Tuning a minibinder against a peroxiredoxin

The target is a thioredoxin-dependent peroxiredoxin, with this sequence: MEKKPIEVGEKAPPFTLPDEEQQQVSLDELRGKWVVLYFYPRDDTPGCTTEACEFTEGLTGFEELDAVVLGCSPDGAERHRKFIDKHQLRIRLLTDQDHQVMERYGAWGEKNMYGRKGFGVIRSTVLIDPEGNIAHHWRKVRAAGHAMSVHKRLSALQVGK

The starting design is a minibinder of 63 residues: SELEKFSDRELEIMREGAIIRIRILYYLKDQGGDEEKLLDKIQENKDLIEEIDAILEERRARQ

Here is the predicted structure of the unmutated complex.
């Protein structure tokens, strides 16, 4: 029973997950930088492609705010590499194959399967500040326009606080 | 994904259901329903269709 909602101001749940090159990415090692961690259902679907491409197009703006952008899905490293190569993505993609990190972040939940009950990824995004605390949480998002919304929120957080 | 557990026929039935639901959701939006909630549900159904299409395409490629 680890399904505790994450809340702004609390420590972000820890993770260590492999990226597309099978290098381990640990939240603790990202201290000192802002972290944009977004969850999406599956590589190379139209919606997930839109989201990843928009984060890629905006990446320089995130880097100017001292932020790293990480995408996370159940897909393995080989699928991530193909997705990156096909669409010229410039963001790191993490694998959470058994969805345990997604569960801790509220990104795994019940879905309507038209006659069946099942679970799947909830498209969502968390901003984590340089001290490892949750600064903002989009619990459910639509893909188009989301990267710009995240950048705007991150910029506002840095100016006001 | 949990969708991988289902047969081609089961996935096709789910896909048809999602398409019909999207049509209904757009109709409700045009009739003045809660636009933000309806757009969220439309996106969820589009995501489902897209995942199903990817799975079925991968299965055909393995045959």
């Amino acid at each position: 029973m680890e399904k505790k909602p994450i809340e702004v101001g609390e420590k972000a749940p820890p993770f260590t997950l492999p990226d597309e090159e099978q290098q381990q990415v640990s939240l603790d090692e990202l201290r000192g930088k802002w972290v944009v961690l977004y969850f999406y259902p599956r590589d190379d679907t139209p919606g997930c492609t839109t989201e990843a491409c928009e984060f890629t197009e905006g990446l320089t703006g995130f880097e100017e705010l001292d932020a790293v952008v990480l995408g996370c899905s159940p897909d393995g490293a080989e699928r991530h590499r193909k997705f990156i190569d096909k669409h010229q993505l410039r963001i790191r993609l993490l694998t959470d194959q058994d969805h345990q990190v997604m569960e801790r972040y509220g990104a795994w939940g019940e879905k309507n399967m038209y006659g069946r009950k099942g679970f799947g990824v909830i498209r969502s995004t968390v901003l984590i500040d340089p001290e490892g605390n949750i600064a903002h949480h989009w619990r459910k998002v639509r893909a188009a326009g989301h990267a710009m919304s995240v950048h705007k929120r991150l910029s506002a957080l840095q100016v006001g606080k | 994904s949990e969708l991988e557990k289902f047969s081609d026929r089961e996935l096709e039935i789910m896909r048809e259901g999602a398409i019909i639901r999207i049509r209904i959701l757009y109709y409700l939006k045009d009739q003045g329903g809660d636009e933000e909630k309806l757009l969220d549900k439309i996106q969820e159904n589009k995501d489902l269709i897209e995942e199903i299409d990817a799975i079925l395409e991968e299965r055909r490629a393995r045959q």

Every structure and every effect on binding described here is computed rather than measured.

The site is rich in positive charge. The binder's second helix lays acidic side chains against target R42, R79, R123, K140 and R142. Its first helix meets a target loop carrying M113, Y114 and R116, and its N-terminal tail reaches a target strand at F119. Each round makes substitutions in the current lead, the best design so far.

Round 1 combines E2D and A18L. In the binder's tail, E2 rests against target W108 and F119 and hydrogen bonds to the F119 backbone, while A18, in the first helix, only grazes target Y114. The predicted result is an improvement, and both substitutions carry forward. D2 keeps the hydrogen bond, packs against target G118 and F119, and adds a backbone-to-backbone bond with F119. L18 packs against target Y114, though some contacts disappear, including binder N45's hydrogen bond to that tyrosine. The shorter aspartate may draw the tail closer to the strand, but either substitution could account for the gain.

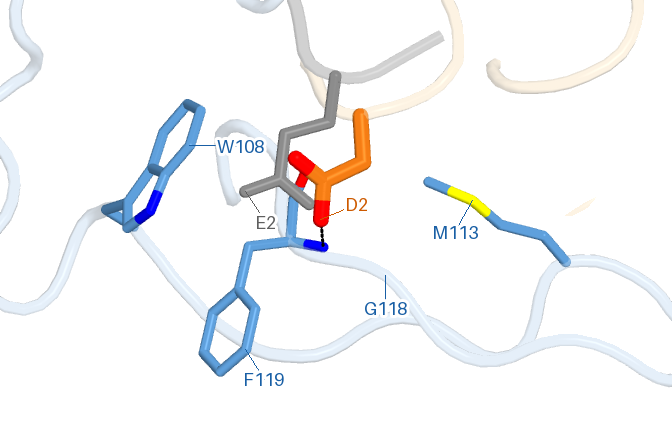
E2D beside target W108, M113, G118 and F119, with the old side chain in gray, the new one in orange and target residues in blue. The close-ups each come from a single predicted structure, whose polar contacts are dashed; the description keeps to bonds found in a majority of the models.

Round 2 tries Q43E in the second helix, where the glutamine leans on target R142. Predicted affinity rises, and this variant becomes the current lead. E43 still touches R142, and adds a salt bridge to target R123 and a hydrogen bond to the backbone of target A143. Glutamate is nearly the same shape as glutamine, so the benefit probably comes from placing a negative charge among arginines.

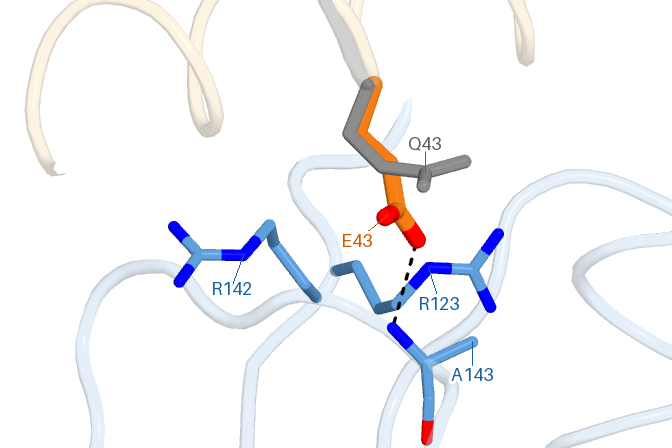
Q43E with target R123, R142 and A143.

Round 3 makes D2K, replacing the aspartate bonded to the backbone of target F119. The modelled interface is far worse than that of the current lead. No reliable bound structure emerges, so the reason has to be inferred: lysine is long, cannot accept a hydrogen bond with its charged side chain, and brings positive charge to an already basic site.

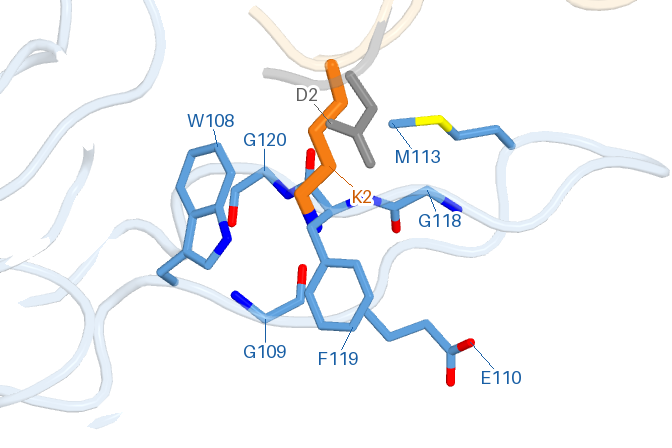
D2K laid onto the earlier design's pose, near target W108, M113, G118 and F119.

Round 4 tests L18F, at the leucine lying against target Y114. Predicted affinity is essentially unchanged, and the current lead keeps leucine. The ring reaches both M113 and Y114 of the target, while binder L48 loses touch with M113 and other contacts shift. The larger side chain seems to redistribute packing without improving it.

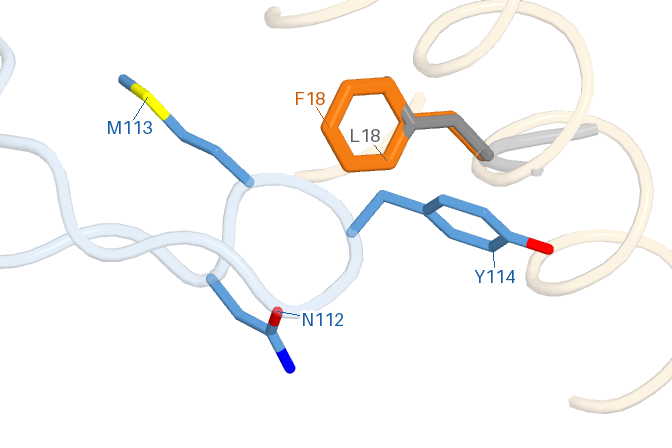
L18F with target N112, M113 and Y114.

Round 5 pairs R21Y with E51A. Binder R21 has no consistent partner at this stage, and E51 sits against target P41 and R42. Introducing the pair sharply lowers predicted affinity, so neither is kept. The binder cannot be placed with confidence. Removing an acid beside target R42 is a plausible cause, but the bulky new tyrosine could also be responsible.

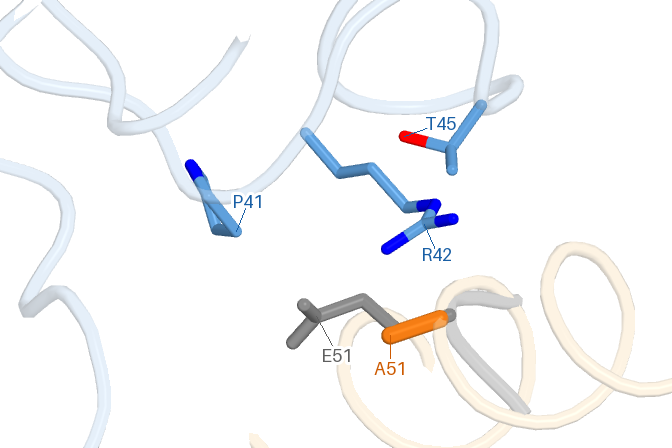
E51A laid onto the earlier design's pose, with target P41, R42 and T45.

Round 6 makes S1F at the tip of the tail, where serine brushes target W108, F119 and G120. The prediction is a setback, and serine stays. F1 packs against target K117 and G118, but its neighbor D2 loses both its contact with G118 and its hydrogen bonds to target F119. Accommodating the ring appears to pull the tail off the strand.

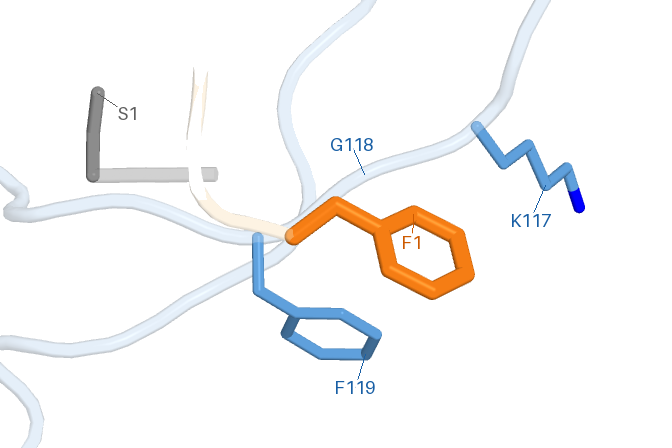
S1F with target K117, G118 and F119, the old binder laid onto the new pose.

Round 7 combines L3E and D47L. Binder L3 lies against target M113, and D47 forms a salt bridge with target R123. Expected affinity falls steeply, and the pair is dropped. There is no trustworthy structure to inspect. One substitution puts a charge at a hydrophobic contact and the other puts a hydrocarbon at a charged one, so either mismatch could explain the loss.

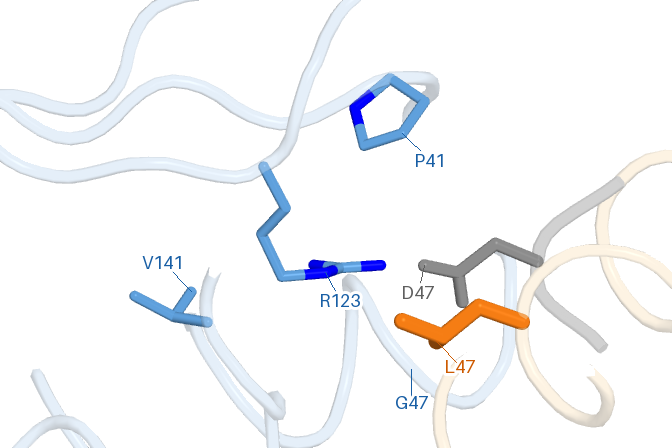
D47L with target P41, G47, R123 and V141.

Round 8 tries R21S, at the first-helix arginine that lacks a stable contact. The modelled interface is likely on a par with that of the current lead, which keeps arginine. Serine just skims target Y114. Presumably the long side chain contributes little here, so little is lost by trimming it.

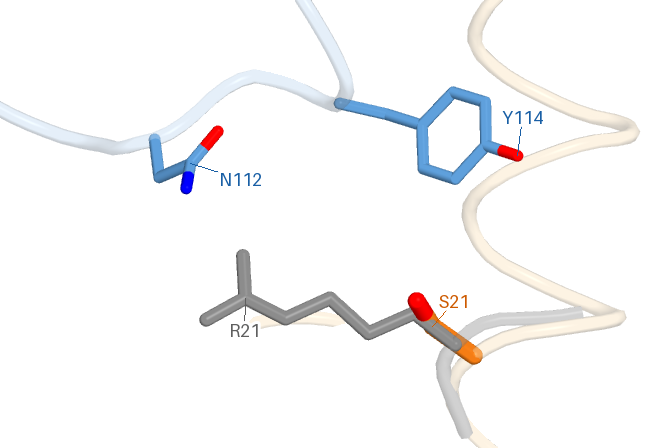
R21S with target N112 and Y114.

Round 9 makes L48Y in the second helix, where leucine touches target M113. Predicted affinity is greatly reduced, and leucine stays. The tyrosine keeps the M113 contact and both packs against and hydrogen bonds to target K111, which also gains a salt bridge from binder E44. However, binder L18 comes away from target Y114, and binder E51 from target P41. The larger residue may disturb how the helices sit, at a cost its new contacts cannot repay.

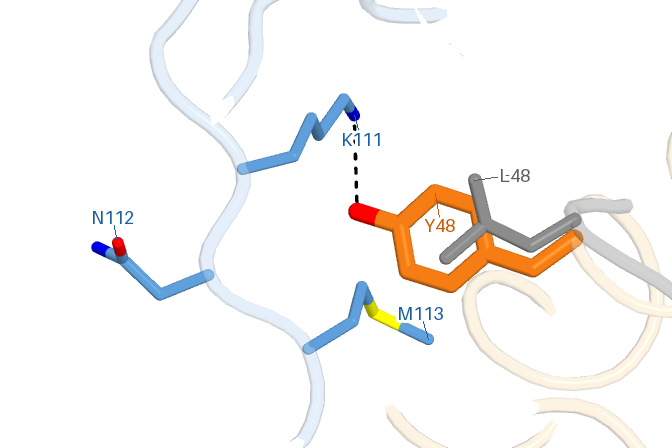
L48Y with target K111, N112 and M113.

Round 10 tests G17V, at a first-helix glycine that scarcely reaches target Y114. Introducing valine leaves predicted affinity about where it is, and the substitution is not adopted. V17 packs against Y114, and target M113 gains a contact with binder F6 while losing one with binder L48. These changes may simply cancel.

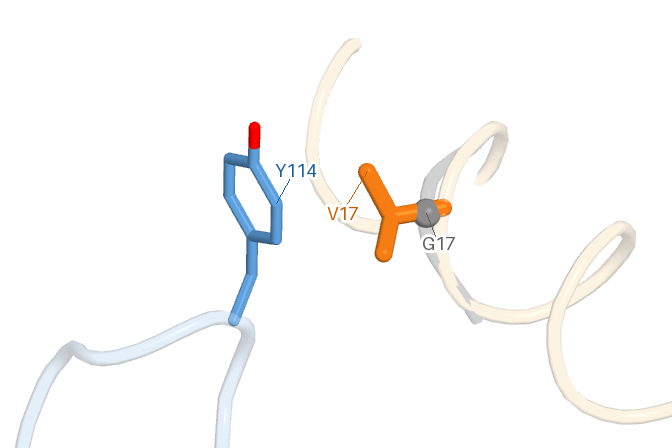
G17V with target Y114.

Round 11 makes D2T, at the aspartate that touches target G118 and bonds to F119. The prediction is a neutral change, and aspartate remains. Threonine preserves both the backbone pairing and the side-chain hydrogen bond to the F119 backbone. This suggests that a short polar side chain is enough here, even without a negative charge.

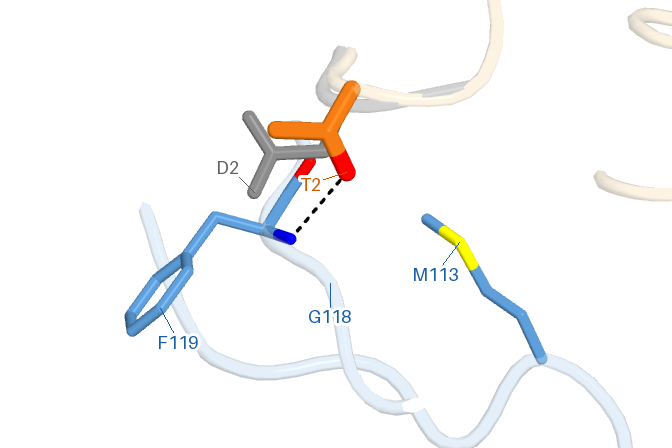
D2T with target M113, G118 and F119.

Round 12 pairs L39F with D40S. Both binder residues engage target R142, L39 by packing and D40 through a salt bridge. Predicted affinity falls far below that of the current lead, and the pair is discarded. F39 still meets R142, but S40 has only a glancing contact with target K140. Binder E36 also loses its salt bridge to R142, and E43 its bond to target A143. The likely cause is the unravelling of this polar network, whether through lost charge, added bulk or both.

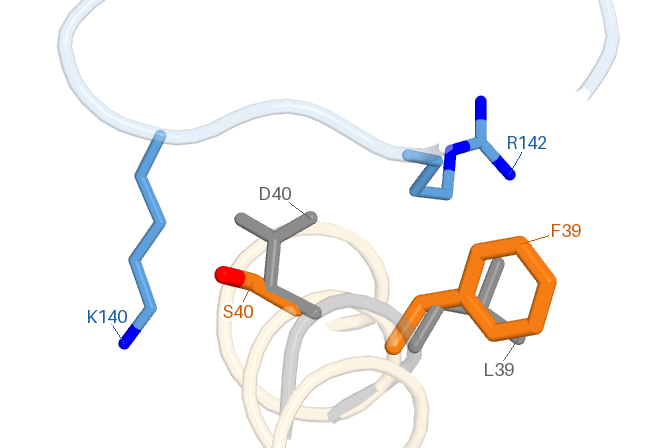
L39F and D40S with target K140 and R142.

Round 13 combines M14I and L18A in the first helix, where M14 rests on target M113 and L18 on target Y114. The modelled interface is better, and this variant becomes the current lead. I14 packs against target M113 and R116. A18, the original residue, hardly reaches Y114, but binder R21 now packs against that ring and binder N45 regains its hydrogen bond to it. Binder F6 replaces L48 against M113, and binder E51 leaves target P41. Branched isoleucine may fit the loop better, or alanine may free up room around Y114; this round cannot separate the two.

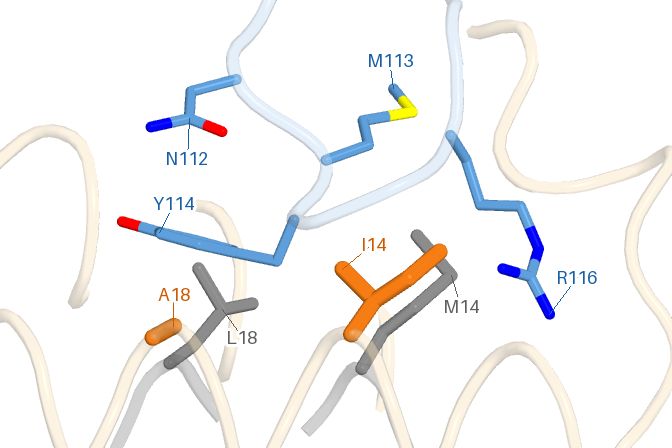
M14I and L18A with target N112, M113, Y114 and R116.

Round 14 makes D2A and N45M. The old side chains both form hydrogen bonds, D2 to the backbone of target F119 and N45 to target Y114. Computed affinity is much reduced, and neither substitution is kept. A2 retains the packing and backbone pairing but loses the side-chain bond, and M45 merely brushes target N112. Binder R21 and L48 come off Y114, and binder E51 loses a salt bridge to target R42. The missing hydrogen bonds may have helped position the binder, though their separate roles are unresolved.

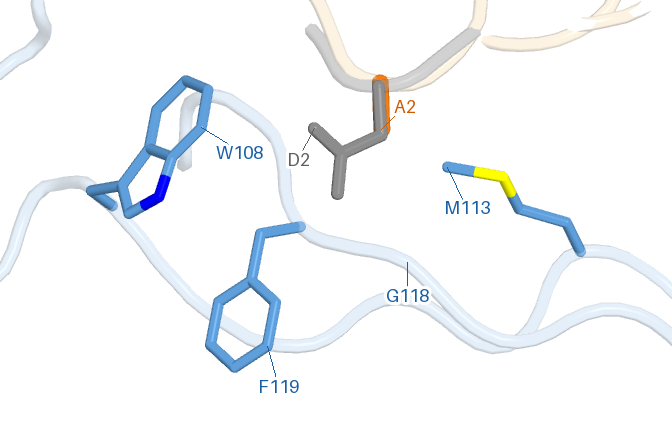
D2A with target W108, M113, G118 and F119.

Round 15 tries R21L, with the arginine now lying against target Y114. Introducing leucine roughly maintains predicted affinity, and the current lead stands. L21 also packs against Y114, joined by binder A18, while binder F6 loses target M113. Leucine can probably stand in for the hydrocarbon part of the arginine.

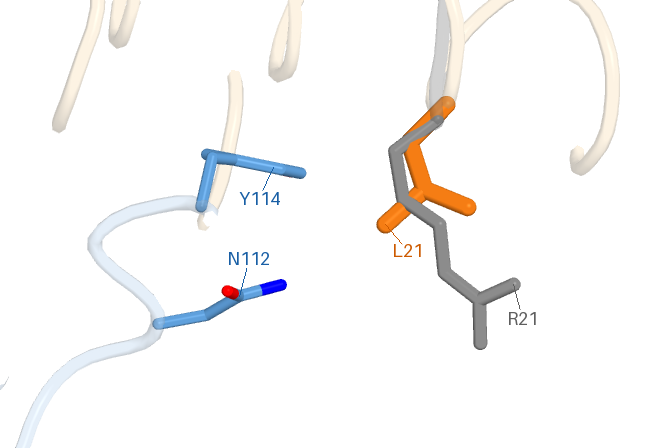
R21L with target N112 and Y114.

Round 16 combines D2L and E50Y. Binder D2 bonds to target F119, while E50 packs against target T45 and P46 and hydrogen bonds to the backbone of target G47. The prediction is a large setback, and the pair is rejected. No dependable bound arrangement is found. Both substitutions replace an acid that bonds to the target's backbone with a bulkier, more hydrophobic residue, and either might be enough to unseat the binder.

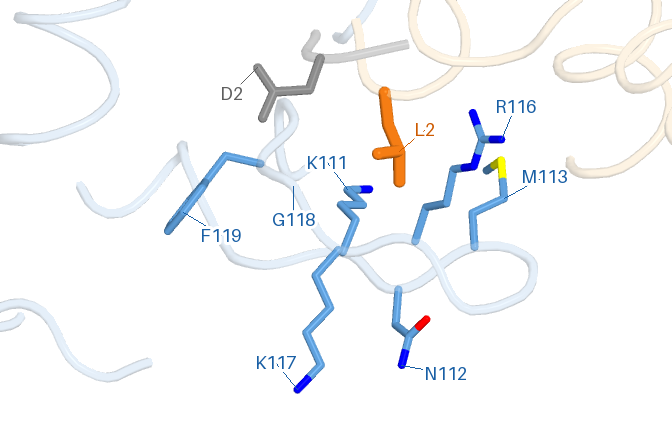
D2L with target residues including M113, R116, G118 and F119.

The best design overall is the one from round 13: SDLEKFSDRELEIIREGAIIRIRILYYLKDQGGDEEKLLDKIEENKDLIEEIDAILEERRARQ

It differs from the start by E2D, M14I and Q43E, with position 18 back at alanine. It is predicted to bind far better than the starting design, and its interface is modelled with confidence.

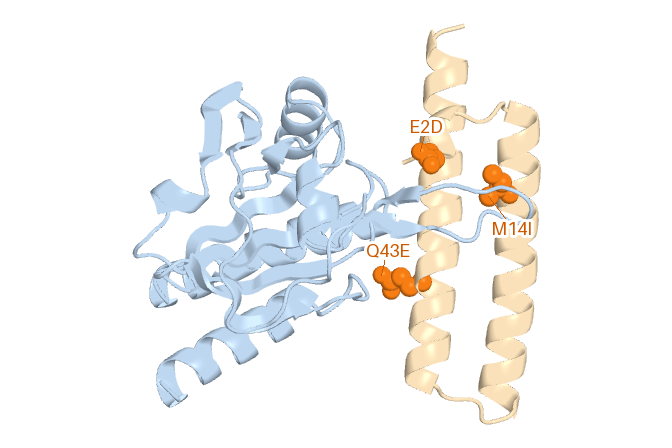
The final complex, with the target in pale blue, the binder in pale orange and the side chains that differ from the start as orange spheres.

The predictions favor a binder that answers this target's positive charges with acids. Binder E36 and D40 pair with target R142, E44 with K140, D47 with R123, E4 and E51 with R42, E58 with R79, and E10 with R116. Glutamate is preferred to glutamine at binder position 43, where in the final model it touches target R142 and bonds to the A143 backbone, without the earlier bridge to R123. Binder E50 likewise bonds to the backbone of target G47. Every variant that removes an acid from the second helix fares far worse, although each also carries another substitution.

In the binder's tail, the predictions favor a short polar residue at position 2, aspartate or threonine, that can bond to the backbone of target F119. Around target M113 and Y114 they favor hydrophobic packing from binder L3, F6, I14 and L48, along with the hydrogen bond from N45. Binder positions 17, 18 and 21 tolerate some variety, but extra packing there brings no clear gain by itself. The things to avoid are lysine at position 2 and large aromatic rings at positions 1 and 48, where the rings make new contacts at the expense of those already holding the binder in place.